Substitutions in a minibinder for a MarR family regulator

The target, a MarR family transcriptional regulator from Bacteroidia: MKNDQEHIQKSAGRYISELSRAAHVYFKYEFKQYGIGHAQIITLLFISRNEGLSQLELGTLLNLDKSSVTSQLSLLESNGFILRKKSETDGRILQLFITHKTKTLLEPLKHVFSNWTETLLKGFSEIERNILFDYFERMRSNAKDKLTQLKQDD

The starting binder, 67 residues long: MKEKTLESYKAFVRIPALIKNPDDDLIFLYQLGIEDYLDELEEQGVDEDEIEELYDEAMDVIDKISQ

The predicted pose of the binder on its target:
């Protein structure tokens, strides 16, 4: 343990990099058991909040050509995460819905995220946790200010 | 192959801007996904300047959803 009076300097960058890498590994393991990646989860969350949206409407909202949208949705459909149903008002329109498999998947995702936070904060008191998040926010603000300055001076 | 992966990345980058009132978990998930996609594109030999442009677009989305 470096508790020597001659060595007092620590690197915030080292800790931040190590924690970010640890998070990446943790979530990769957690999502692998569901057969799903980060991008797919975001897409599924969007569809779950906007069930009935057509594939055409999604492409328009994203300003993407239909082949790009179709490719992403086809992968989700083939893996059982979404389904496409004909609209009751216009049978030529296909509407997007999540499946029961996806609904079951999304329910525990909140626990995956909260478990990560609790893992990192194991052994911290409530007071220590409040102070820690205040420090995180202050560091985030300092970094944002520095980056804004550098972009303006460029 | 690069073109297909690139178009999939564009869809991924733009979907979060459509989500109303994203919480910290969603923003974090998006940030992790950016790293995965950019690493994958780099491994496929996508030009560094193009990767930087994609990163800048993703950061603009983060700024919008973090308001």

The site is largely helical and nonpolar. The binder's first helix lies against target A39, I42, T43, F46, L61 and L62, beside a loop running from N63 to D65. Its second helix meets target H24, F27, F31, H38, I41 and F113. Every structure and binding change here is a computer prediction, not an observation. Each round alters the baseline, the best design so far, which is replaced only when predicted binding improves.

Q: Binder E7, in the first helix, hydrogen bonds to target S68 and sits near the like charge of D65. Tell me, does E7Y affect binding?

A: It doesn't appear to, in the prediction. Tyrosine rests against S68, and losing the hydrogen bond may offset any relief from repulsion.

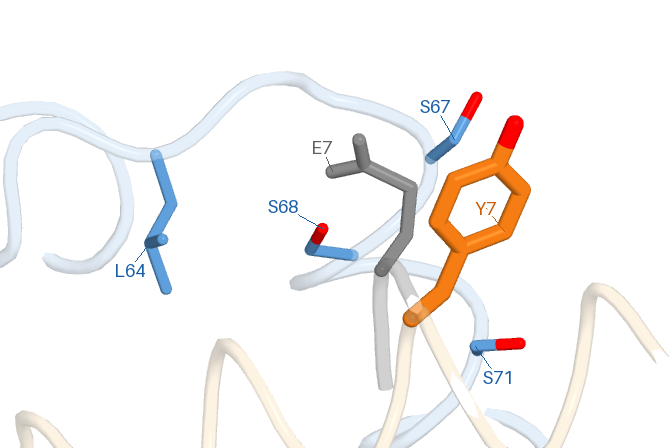
E7Y near target L64, S67, S68 and S71, with the old side chain gray, the new one orange and the target's residues blue. Only one of the repeated predictions is pictured each time, with dashes for its possible hydrogen bonds; the description keeps to bonds found in a majority of the models.

Q: Binder P16, in the first helix, touches target I42. Does P16L make this a weaker binder?

A: No, predicted binding is essentially unchanged. Leucine also touches I42, so the two may do much the same job.

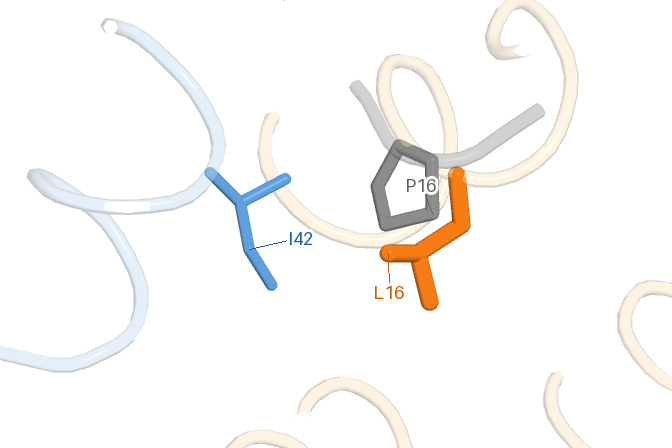
P16L beside target I42.

Q: In the binder's second helix, L29 contacts target F31, H38, I41, I42 and F113, while L32 contacts H24, F27 and H38. Is binding better with L29I and L32I?

A: No, it is predicted to be about the same. I29 trades target I41 and I42 for F27, and I32 leaves F27 but makes a backbone hydrogen bond to H24. This patch seems to accommodate some reshuffling of similarly sized nonpolar groups.

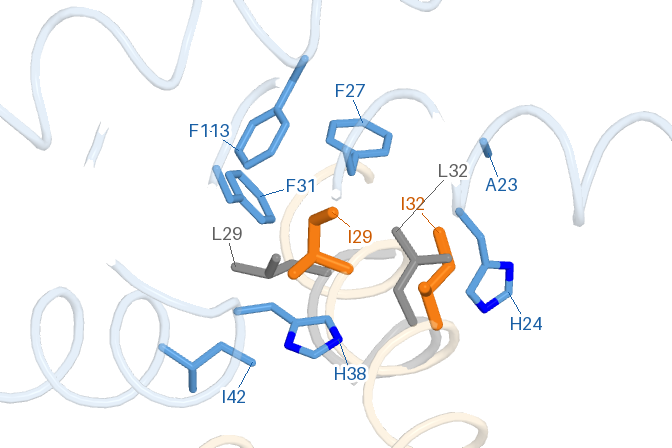
L29I and L32I among target H24, F27, F31, H38, I42 and F113.

Q: In that same helix, binder Y30 lies against target I42 and D36 hydrogen bonds to H38. I'm curious: do Y30K and D36N hold the target more firmly?

A: No, less firmly, the model predicts. Lysine only grazes I42, and asparagine brushes H24 and H38 without the hydrogen bond. Either loss could be responsible.

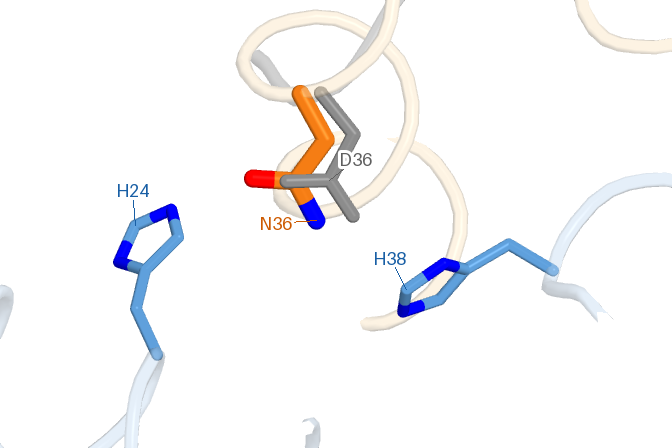
D36N near target H24 and H38.

Q: Binder I19, in the loop after the first helix, touches target F46. Is the design a worse binder after I19F?

A: No, it is predicted to bind better, and I19F enters the baseline. Phenylalanine keeps F46 and reaches target L45 and R49, while binder L26 gains contact with I42. The larger ring probably covers surface that isoleucine cannot reach.

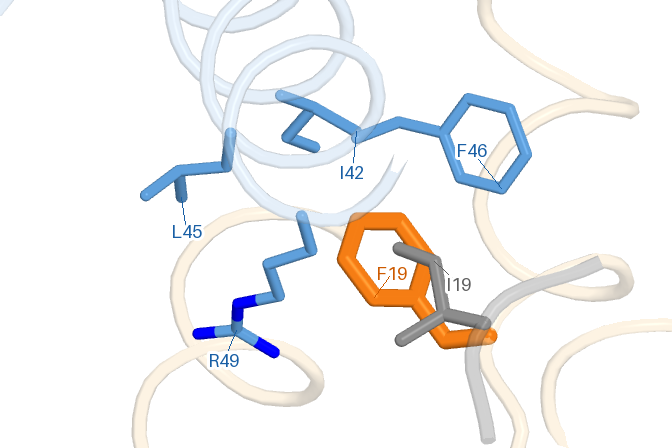
I19F with target I42, L45, F46 and R49.

Q: Binder R14, in the first helix, rests on target L62 and hydrogen bonds to the backbone of L62 and N63. Binder Y37, in the second, rests on target A39 and bonds to its backbone. Do R14V and Y37N affect binding?

A: They seem to: predicted binding weakens. Valine still touches L62 but has no side-chain donor, and asparagine hardly reaches A39. Losing the backbone bonds at both places is a plausible cause.

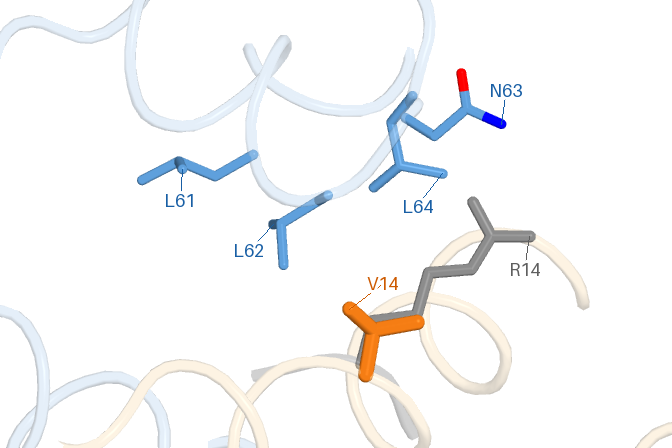
R14V beside target L61, L62, N63 and L64.

Q: Binder L18, late in the first helix, contacts target F46, L61 and L62. Does L18M make it a weaker binder?

A: Yes, weaker in the prediction. Methionine keeps F46 and L61 and loses L62, though that alone need not explain the result.

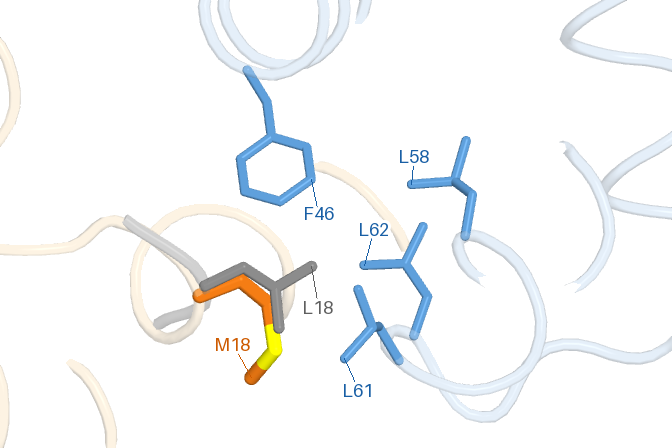
L18M among target F46, L58, L61 and L62.

Q: In the binder's first helix, S8 skims target Q72 and P16 touches I42. Is the target bound better with S8E and P16M?

A: Yes, better by the model's estimate, and both join the baseline. The new side chains make only glancing contact with Q72 and I42, so their own contacts don't explain the gain. Elsewhere, binder D63 forms a salt bridge with target K144. Replacing proline might steady the helix, but P16L brought that same salt bridge and no improvement.

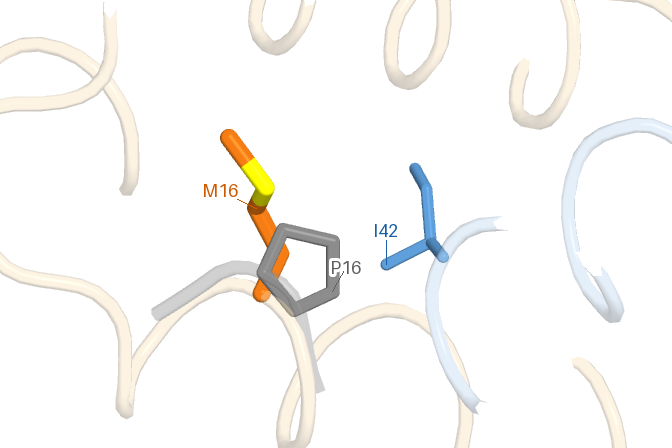
P16M beside target I42.

Q: Binder F12, midway along the first helix, covers target A39 and I42, and L18 contacts F46, L61 and L62. What do you think: do F12M and L18N give a firmer hold?

A: No, the predicted hold is about as firm. Methionine preserves both of phenylalanine's contacts, and binder E52 gains a salt bridge to target K151. Asparagine keeps F46 and L61 and loses L62, just as L18M did, so that loss cannot simply account for the earlier weakening.

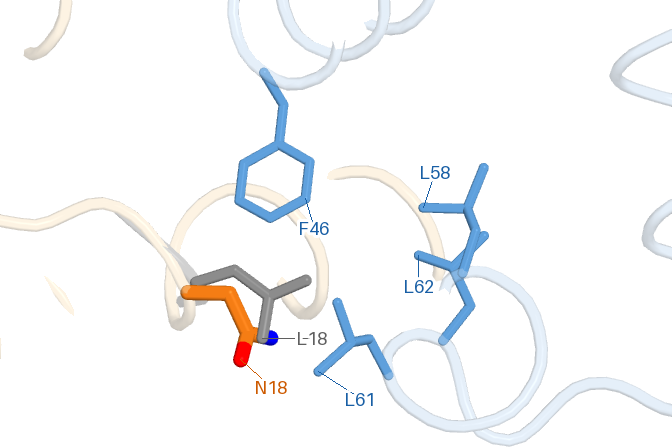
L18N among target F46, L58, L61 and L62.

Q: Binder L32 sits against target H24, F27 and H38. Is the design worse than the baseline after L32F?

A: Yes, it is predicted to bind worse. The ring keeps H24 and F27 but trades H38 for target K28. A broad, rigid side chain may fit this spot poorly.

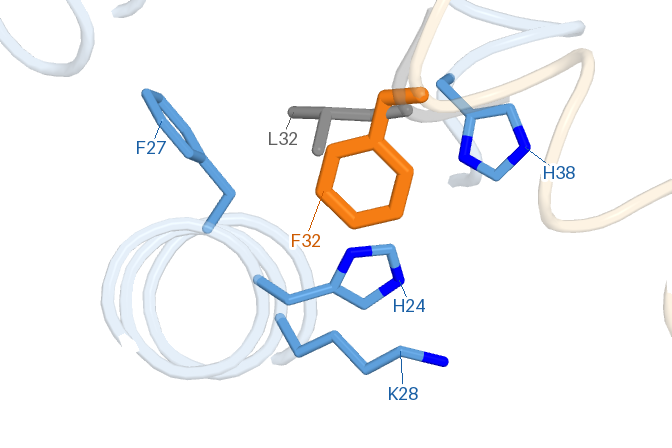
L32F with target H24, F27, K28 and H38.

Q: Binder K4, early in the first helix, has no lasting target contact. Tell me whether K4E together with L32F, at that same H24, F27 and H38 patch, affects binding.

A: It seems to: computed binding weakens. E4 also stays clear of the target, while F32 now touches H24, F27, K28, F31 and H38. Since L32F loses by itself, the ring is the likely cause, and touching more residues need not mean fitting better.

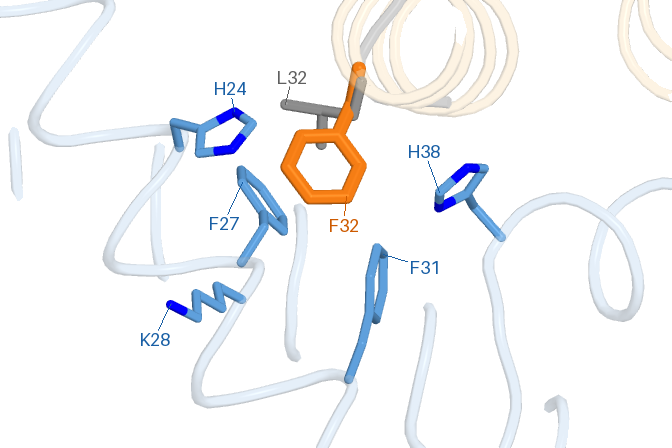
L32F with target H24, F27, K28, F31 and H38.

Q: Binder I15, in the first helix, contacts target T43, F46 and L62, and Y30 touches I42. Do I15F and Y30F weaken the binder?

A: Yes, predicted binding is far weaker. F30 keeps I42, and F15 adds target L58, but binder L18 loses L62 and binder L26 loses I42. The ring at 15 may crowd the interface, although the missing hydroxyl at 30 could also matter.

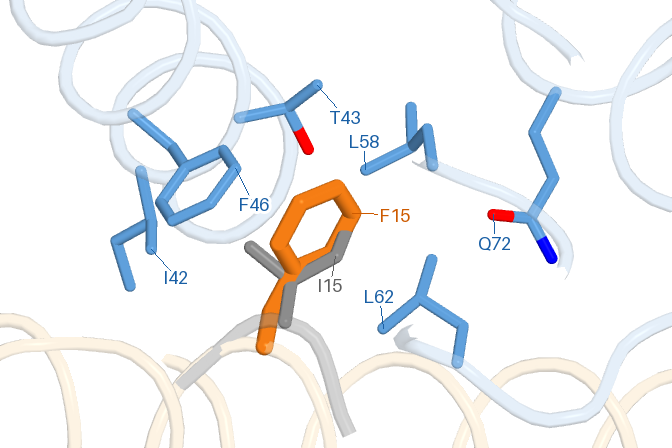
I15F among target I42, T43, F46, L58, L62 and Q72.

Q: Binder I15 meets target T43, F46 and L62, and L32 meets H24, F27 and H38. Does the design bind better with I15L and L32M?

A: Yes, it is expected to bind better, and both are carried forward. L15 adds target I42, while M32 leaves H24 and reaches F31 and F113. Leucine's different branching and methionine's flexibility may each improve the fit, but the credit cannot be divided.

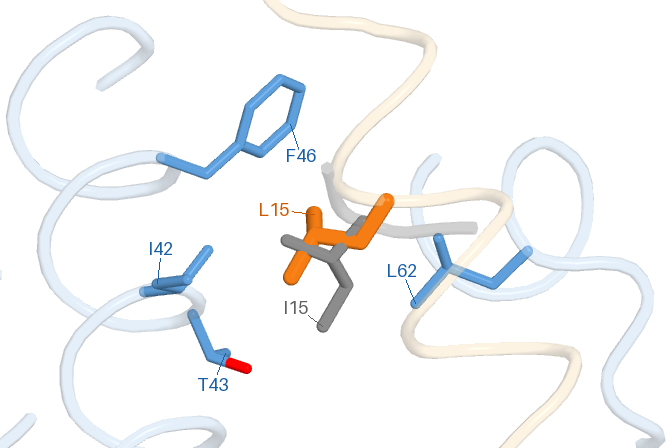
I15L among target I42, T43, F46 and L62.

Q: In the binder's second helix, L26 touches target I42 and Y30 now only skims it. I wonder whether L26P and Y30R leave the target bound more firmly?

A: No, far less firmly in the model. P26 contacts target F113 instead, R30 finds no steady partner, and binder D25, F28 and M32 all lose F113. Proline lacks a backbone NH and may distort the helix, though arginine could share the blame.

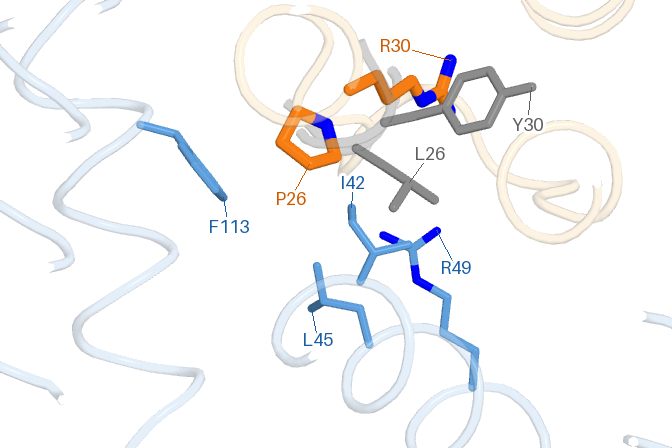
L26P and Y30R near target I42, L45, R49 and F113.

Q: Binder F12 covers target A39 and I42, and L29 nestles among H38, I41, I42 and F113. Is this a worse binder after F12M and L29K?

A: Yes, the prediction is far worse. M12 keeps its contacts and adds H38. K29 hydrogen bonds to H38 and touches F31, I41 and F113, but loses I42. F12M was tolerated in another pairing, so suspicion falls on burying lysine's charge among nonpolar groups.

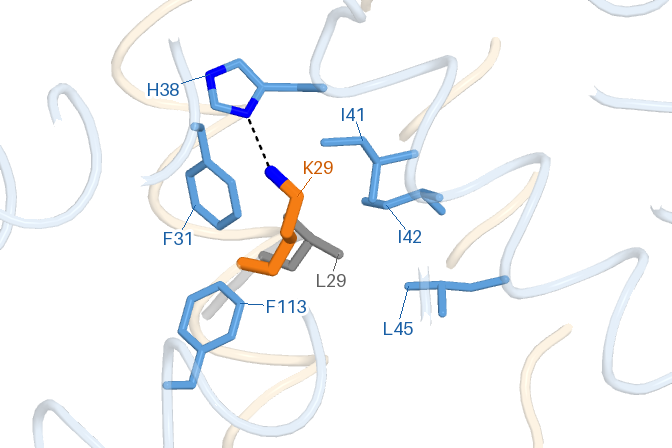
L29K among target F31, H38, I41, I42, L45 and F113.

Q: Binder L18 now contacts target F46 and L61, and binder F28, in the second helix, contacts F27 and F113. Do L18V and F28M affect binding?

A: They seem to: modelled binding weakens greatly. Valine reaches only F46. M28 keeps both partners, but binder M32 loses F113. The shorter reach at 18, the missing ring at 28, or both may be at fault.

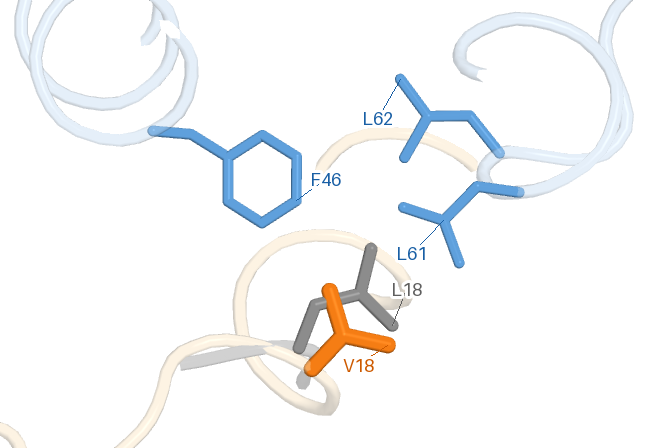
L18V near target F46, L61 and L62.

Q: Does F12V, where the binder's ring spans target A39 and I42, make a weaker binder?

A: Yes, it is predicted to be weaker. Valine touches only A39. Methionine kept I42 and was tolerated alongside L18N, so reach probably matters more than aromaticity here.

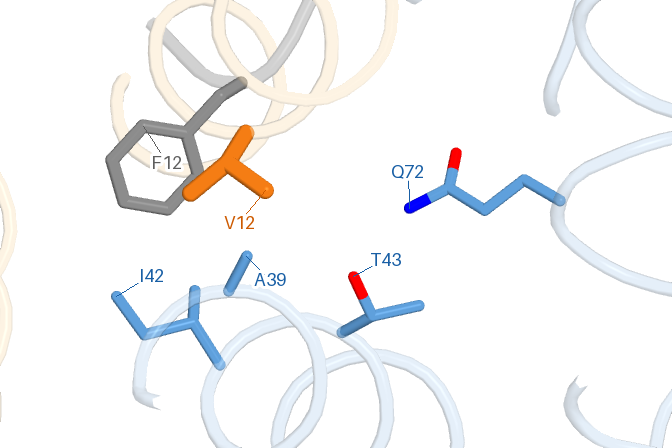
F12V near target A39, I42, T43 and Q72.

Q: Binder L15 sits among target I42, T43, F46 and L62. Is binding better with L15S?

A: No, it is predicted to be far worse. Serine merely brushes I42 and L62. So small and polar a side chain probably leaves this nonpolar hollow unfilled.

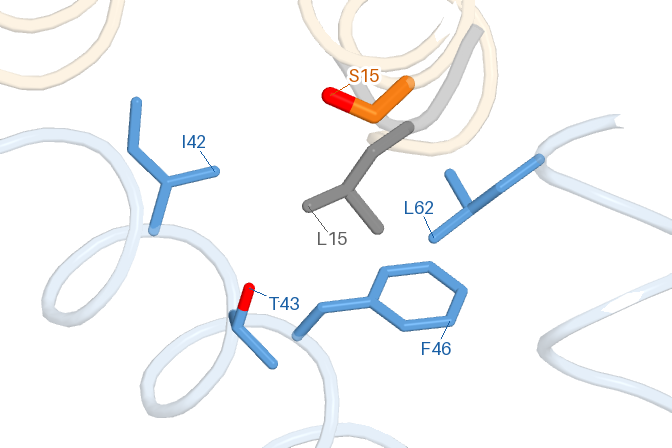
L15S among target I42, T43, F46 and L62.

Q: Binder R14 now rests against target L62 and N63, and L29 against H38, I41, I42 and F113. I'd welcome your view: do R14H and L29V bind the target more firmly?

A: No, less firmly, as computed. Histidine scarcely reaches L62 and N63, while valine keeps all of leucine's partners. That points toward position 14, though the smaller valine may also fit more loosely.

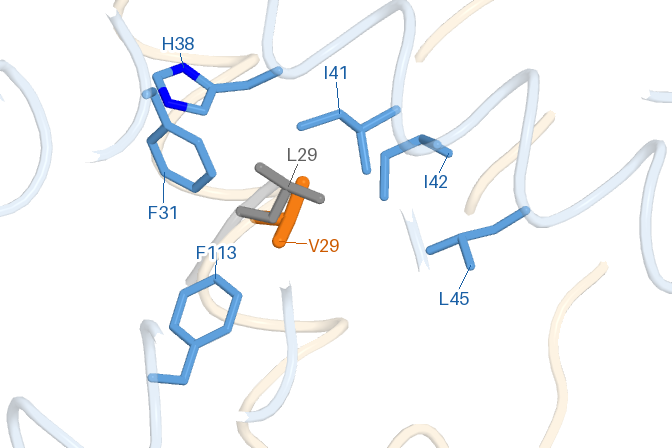
L29V among target F31, H38, I41, I42, L45 and F113.

The best design overall carries S8E, I15L, P16M, I19F and L32M: MKEKTLEEYKAFVRLMALFKNPDDDLIFLYQMGIEDYLDELEEQGVDEDEIEELYDEAMDVIDKISQ

It is predicted to bind far better than the start, with a confidently modelled interface.

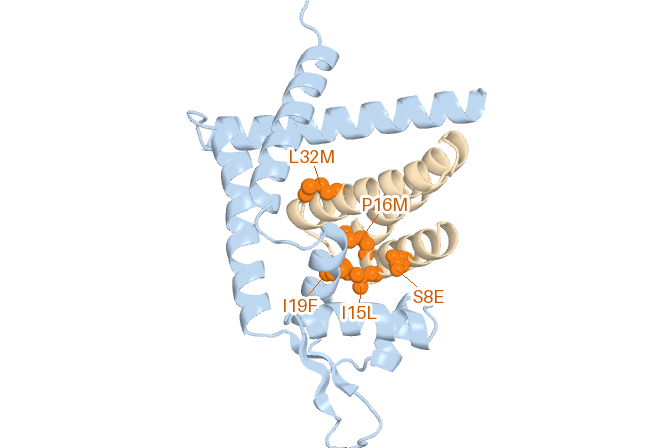
The final complex, with the target pale blue, the binder pale orange and side chains that differ from the start as orange spheres.

What does this target want? The predictions favor well-fitted nonpolar side chains on two neighboring patches. Around target I42 and F46, they favor leucine at binder position 15, phenylalanine at 19 and a side chain at 12 long enough to reach I42. Leucine is the safest choice at 18, where the evidence is mixed. Around target F27, H38 and F113, they favor leucine at 29 and a nonaromatic chain such as methionine at 32.

Evidence from paired substitutions, which is less certain, supports keeping binder R14, L26, F28, Y30, D36 and Y37, and taking E8 with M16. The predictions argue against serine at 15, valine at 12, methionine at 18 and phenylalanine at 32, and more tentatively against a ring at 15, proline at 26 and a charge at 29.